Student: The target is the co-chaperone DjlA N-terminal domain-containing protein from Bacteroidota: MPNNRTNKTIAGYHLLMILSAVDYRIGAEEDAVIRDYIVEEFPFRVNLDKQMDIISNLRHDEWENHFQKMMDDFYDDSTEAERDSLLRFAIKLSAADNVITKEENYYLNLLFNAWKPE

The starting nanobody is: QVQLQESGGGLVQAGGSLRLSCTTSGFTSSLREMSWFRQAPGEEREFVGAIIIGVSYTYYADSVKGRFTISRDNAKNTFYLQMNSLKTEDTAVYYCAASKWVLLGATSPSDYDYWGQGTQVTVSS

Co-folded model of the target and the binder:
Amino acid sequence: MPNNRTNKTIAGYHLLMILSAVDYRIGAEEDAVIRDYIVEEFPFRVNLDKQMDIISNLRHDEWENHFQKMMDDFYDDSTEAERDSLLRFAIKLSAADNVITKEENYYLNLLFNAWKPE
Amino acid sequence: QVQLQESGGGLVQAGGSLRLSCTTSGFTSSLREMSWFRQAPGEEREFVGAIIIGVSYTYYADSVKGRFTISRDNAKNTFYLQMNSLKTEDTAVYYCAASKWVLLGATSPSDYDYWGQGTQVTVSS
């Protein structure tokens, strides 16, 4: 059993940053937009610079396993309303350029399948 | 098994309004995205707009943005296409479609699992 559960603030940041990364949109502007959302929705003081470093050091072949862990950790620490809020933000983030990649669509559906079961 | 049934089509003058309905039945809890397509004579099916179920996010083809609105009534398993400021170019058979997957931005008919029979909308000048 994993002993280190990531709180929802950190997990949410990781989920949104990976969604941005799969469309090669990781930059200061995307990070700032995501941080603004996270701070507004989850008023915990966390070191997001450290978290950005962790995400930046992930190999691309590690992204899916990491994303799944963050989905589970967020679910375990969040309410349905908080999950719905993050899903709506993730959709807005993904739709910003009018084009969604197959990989981005894949990760978005991982969220929906995990958090909005039938 | 999911079944879709459109209704509300008809004849309307240019500038007018019409509301289409799509009623869903069967195993509808598995659906993630619902959309409207249209097909004019001699043309291929064209994406009109969609709604992502669960979060009520909608998006539209550029040709109908600002004129058409998609909404859903969860209690009645029905989703709607409200069409305002209709043009003769909107004349087509309108189809509802559904997917078990969030598609967001995927506008090809082949991405959808379920289809209705279609309803005719005719816009006269």

Tutor: All structures and outcomes here are predictions from a model, with no experimental test behind them.

Student: Numbering each chain sequentially, the first trial is Y57R in the binder's CDR2, where tyrosine rests against target Ile91. What happens?

Tutor: Predicted affinity falls sharply, and no reliable binding pose emerges. A charged arginine probably covers that hydrophobic side chain less well than a ring does.

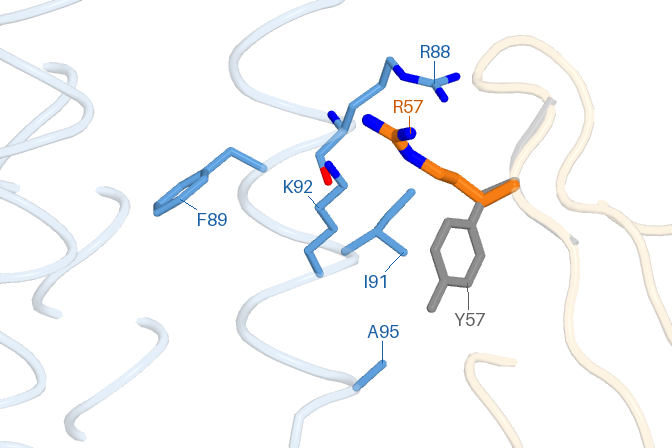
Y57R laid onto the parent's pose, with the old side chain gray, the new one orange, and target residues, including Arg88, Ile91 and Lys92, blue. These views use one predicted model apiece and draw its polar contacts as dashes; the text goes by what most predictions agree on, which may be fewer bonds.

Student: What about R32N in CDR1? Arg32 contacts target Phe112 and hydrogen-bonds to the backbone of Lys116.

Tutor: It is predicted to be neutral, so the parent stays. Asn32 hydrogen-bonds to target Asn113, and binder Ser29 gains a backbone hydrogen bond with target Lys116, which may offset the lost contacts.

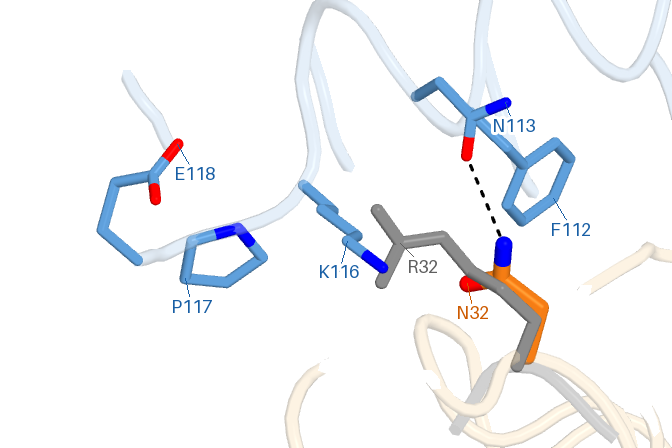
R32N beside target Phe112, Asn113 and Lys116.

Student: Next, V55D comes with L103F. Val55 in CDR2 lies against target Leu87, Arg88 and Phe112, while Leu103 in CDR3 makes a backbone hydrogen bond with target Asn105.

Tutor: The modelled interface deteriorates badly, leaving the binder's placement uncertain. Burying a carboxylate among nonpolar groups is a plausible cause, though neither substitution is isolated.

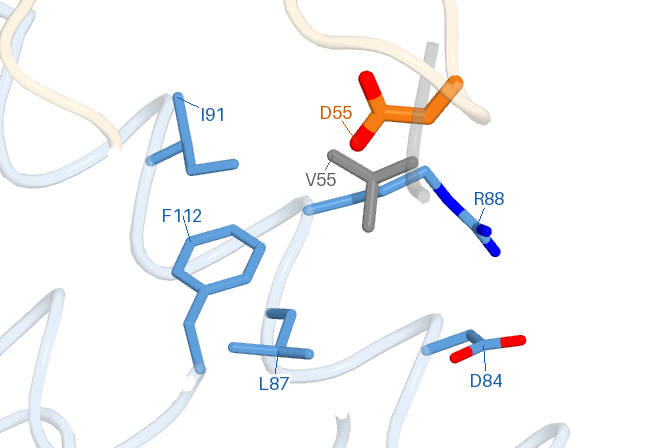
V55D among target Leu87, Arg88 and Phe112.

Student: And R32E with Y57V, replacing the arginine at target Phe112 and Lys116 and the tyrosine at Ile91?

Tutor: That variant is far less likely to bind, by the model, and has no dependable pose. Valine may be too short to cover Ile91, and the charge reversal may add to the cost.

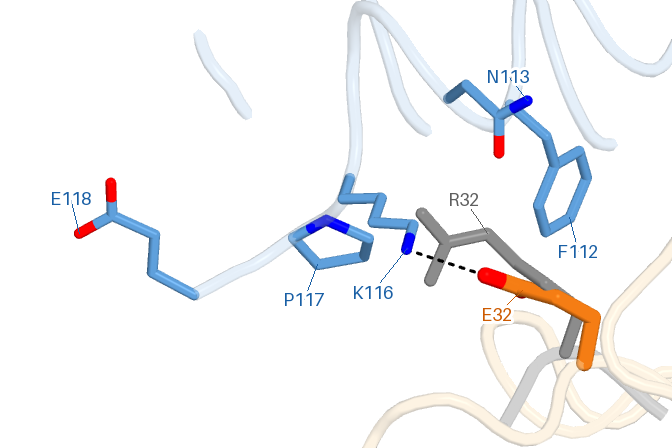
R32E near target Phe112, Lys116 and Glu118.

Student: How does S29E fare? This CDR1 serine sits against target Glu118.

Tutor: Predicted affinity is essentially unchanged, and serine is kept. Glu29 only grazes Glu118, so the like charges can perhaps avoid each other.

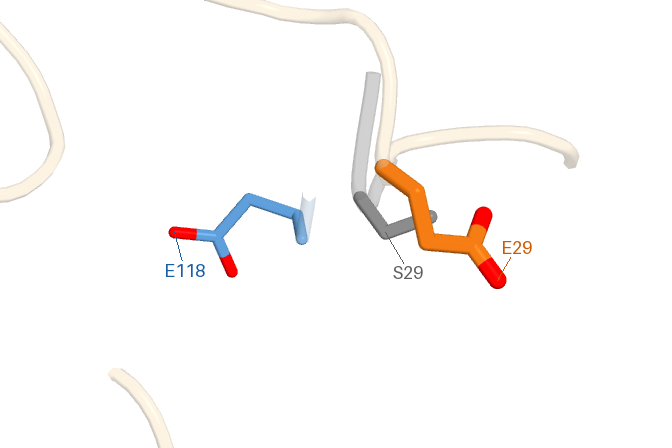
S29E with target Glu118.

Student: What does R32E do alone, at the contact with target Phe112 and Lys116?

Tutor: The modelled interaction gets weaker, though less so than with Y57V added. No trustworthy pose shows why, but glutamate cannot donate a side-chain hydrogen bond as arginine and asparagine do, and target Glu118 might repel it.

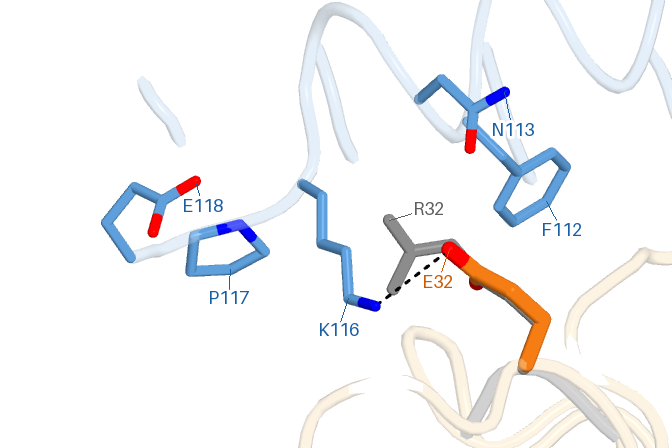
R32E alongside target Phe112, Asn113, Lys116 and Glu118.

Student: Another trial changes that same arginine, pairing R32G with S56T. Ser56 in CDR2 has no lasting contact with the target.

Tutor: The pair is predicted to be strongly deleterious, and the model cannot settle on a complex. Glycine offers target Phe112 no side chain and may loosen CDR1, although the threonine could also contribute.

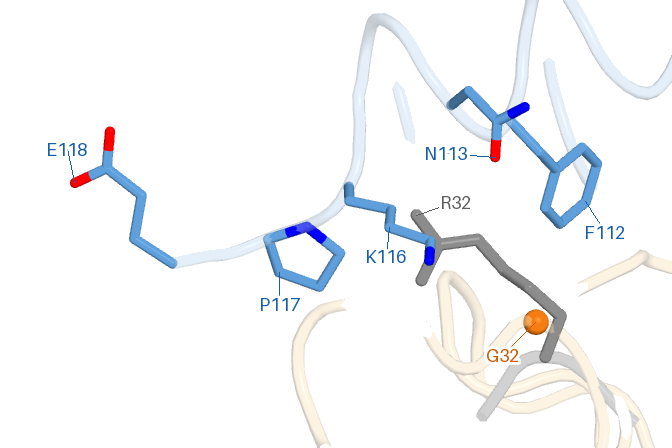
R32G by target Phe112 and Lys116.

Student: What about I52P? Ile52 in CDR2 touches both Ile91 and Phe112 on the target.

Tutor: Predicted affinity drops steeply, with no convincing pose. Proline probably gives up that hydrophobic bridge, and its constrained backbone may distort the loop.

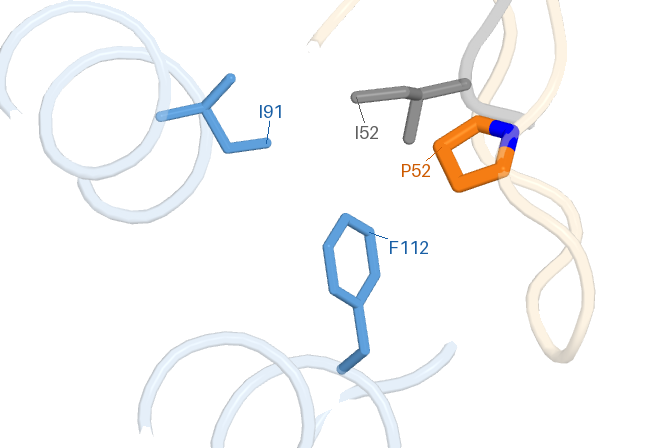
I52P with target Ile91 and Phe112.

Student: Now G54N joins Y57R in CDR2. Gly54 just brushes target Lys116, and Tyr57 covers Ile91.

Tutor: By the model, binding becomes much less likely, and the contacts are unresolved. Y57R alone behaves similarly, so this says little about asparagine.

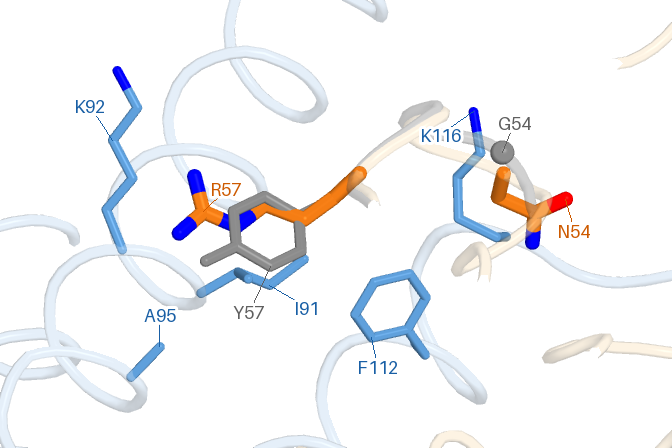
Y57R and G54N laid onto the parent's pose, near target Ile91, Lys92, Phe112 and Lys116.

Student: And G54Y alone, putting a ring in place of that glycine near target Lys116?

Tutor: The modelled interaction holds about steady, so the starting design remains the parent. Tyr54 leans on Lys116, which suggests there is room for a large side chain, although bulk alone brings no clear gain.

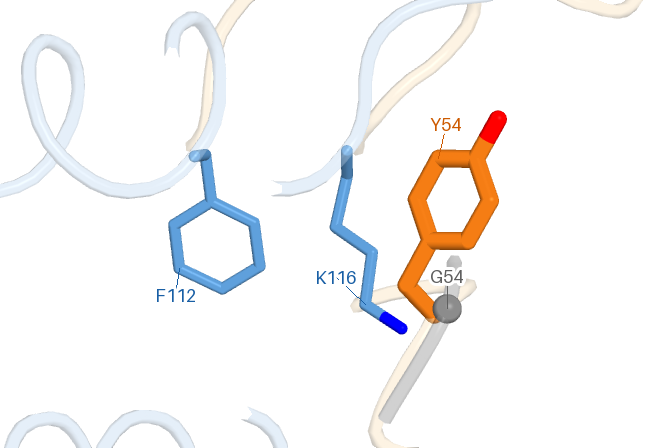
G54Y beside target Phe112 and Lys116.

Student: How about Y57D with L103Q? Binder Tyr57 lies on target Ile91, and binder Leu103 has its backbone hydrogen bond with target Asn105.

Tutor: Predicted affinity falls, and neither is kept. The pose is too uncertain to read, but a short, charged aspartate is probably poor cover for Ile91. The glutamine's share cannot be separated out.

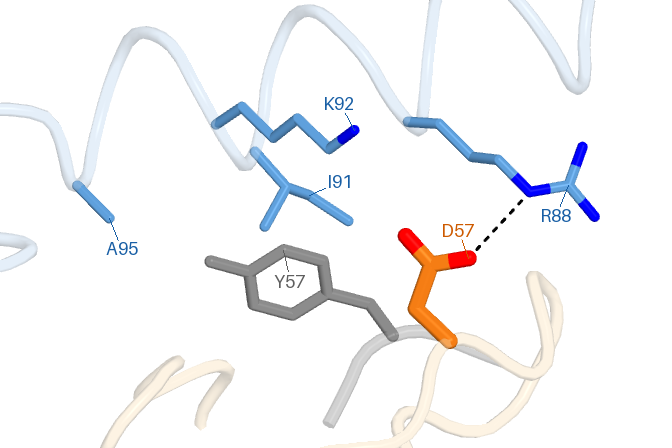
Y57D near target Arg88, Ile91, Lys92 and Ala95.

Student: Next are S30N and W101K. Ser30 in CDR1 makes no consistent contact, while Trp101 in CDR3 rests on target Asn109.

Tutor: Predicted affinity rises, and this variant becomes the parent. Asn30 still has no regular partner, and Lys101 only skims target Asn105 and Asn109. The contacts don't explain the gain, and neither substitution can be credited alone.

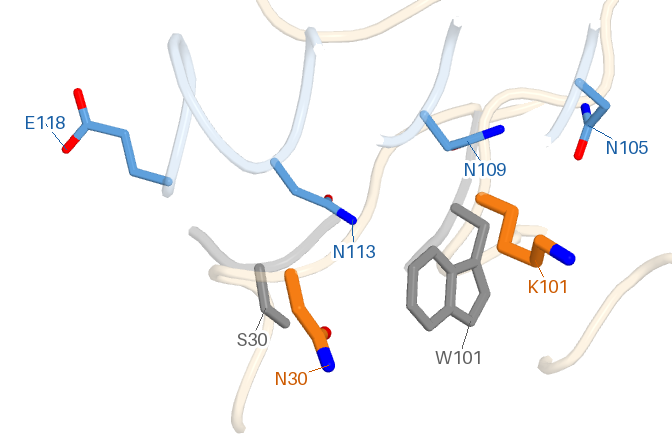
W101K and S30N with target Asn105, Asn109, Asn113 and Glu118.

Student: On that parent, what do R32Y and K101R do? Arg32 now touches target Phe112 and hydrogen-bonds to Asn113 and the Lys116 backbone. Lys101 lightly contacts target Asn105 and Asn109.

Tutor: The modelled interaction gets much weaker, and both are discarded. Without a credible pose the cause is unclear. Losing the arginine's hydrogen bonds may matter, or either new side chain may fit poorly.

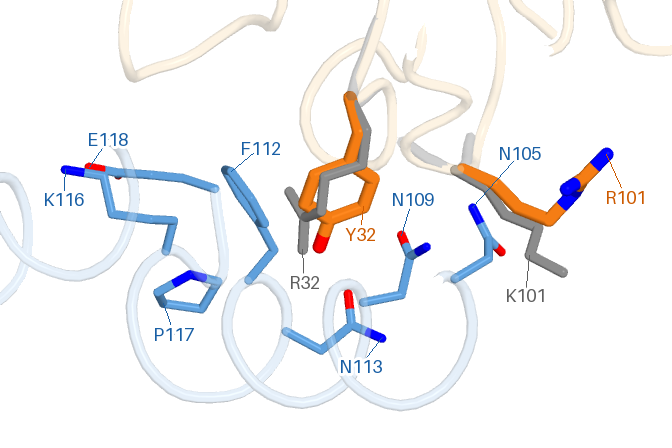
R32Y and K101R laid onto the parent's pose, near target Asn105, Asn109, Phe112, Asn113 and Lys116.

Student: What about G54R, at the glycine that still only brushes target Lys116?

Tutor: The modelled interface improves, and Arg54 is carried forward. It forms a salt bridge with target Asp84, lies against Leu87, Phe112 and Pro117, and hydrogen-bonds to the Trp115 backbone. Binder Leu104 also picks up contact with target Ile100, while binder Arg32 loses both hydrogen bonds and Val55 leaves target Phe112. Arginine probably suits the site because its long stem crosses nonpolar surface and its charged tip reaches an acid, a pairing tyrosine cannot offer.

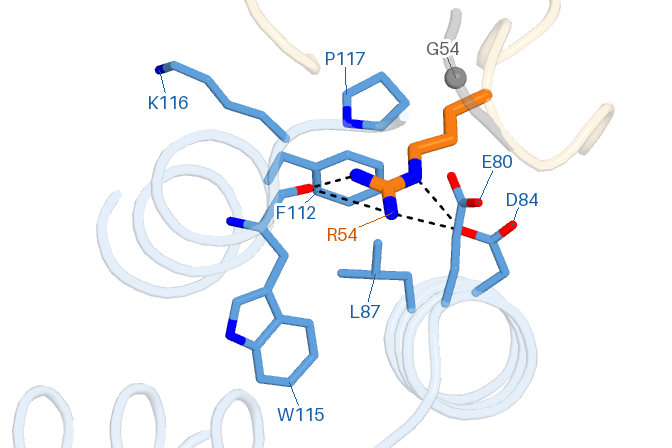
G54R among target Asp84, Leu87, Phe112, Trp115 and Pro117.

Student: Then come R32F and L103H. In this parent, Arg32 has only faint contact with target Phe112 and Asn113, as does Leu103 with target Ile100 and Asn105.

Tutor: Together they are predicted to be beneficial, and both are kept. Phe32 settles against target Phe112 and Asn113, and His103 makes a backbone hydrogen bond with target Asn105. With the arginine's hydrogen bonds already gone, a ring may add packing at little cost. That could explain the contrast with R32Y, but both the parent and the accompanying substitution differ, so credit cannot be assigned.

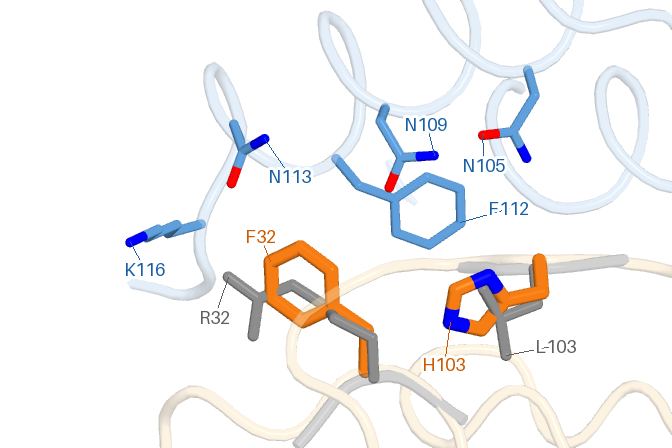
R32F and L103H with target Asn105, Phe112 and Asn113.

Student: Which design comes out best overall?

Tutor: The one carrying S30N, R32F, G54R, W101K and L103H. Its predicted affinity is far above the starting design's, and its interface is modelled with confidence: QVQLQESGGGLVQAGGSLRLSCTTSGFTSNLFEMSWFRQAPGEEREFVGAIIIRVSYTYYADSVKGRFTISRDNAKNTFYLQMNSLKTEDTAVYYCAASKKVHLGATSPSDYDYWGQGTQVTVSS

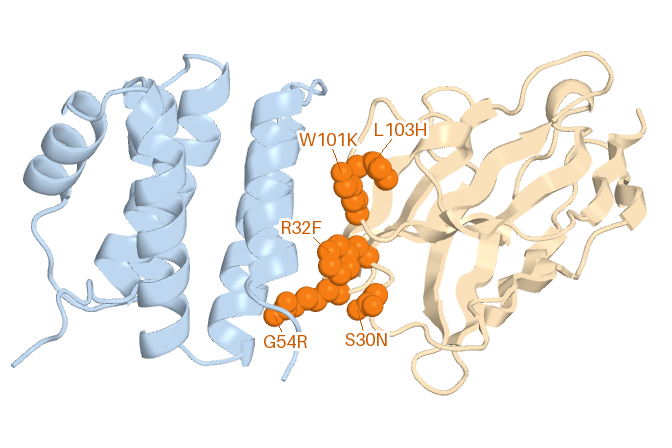
The whole final complex, with the target pale blue, the binder pale orange, and side chains that differ from the start as orange spheres.

Student: So what does this target want from a binder?

Tutor: The predictions favor hydrophobic cover over its helices, especially Leu87, Ile91 and Phe112. The binder supplies it through aliphatic Ile52, Val55, Val102 and Leu104 and aromatic Phe32 and Tyr57. They also favor a long, positive side chain at binder position 54 that reaches target Asp84, despite the target's nearby Arg83, and backbone hydrogen bonds linking binder Val102 to target Asn105 and Asn109, and binder His103 to Asn105.

They disfavor proline at binder position 52, arginine at 57 and glutamate at 32. Aspartate at 55, valine or aspartate at 57, and glycine at 32 also look risky, though that evidence comes only from paired substitutions.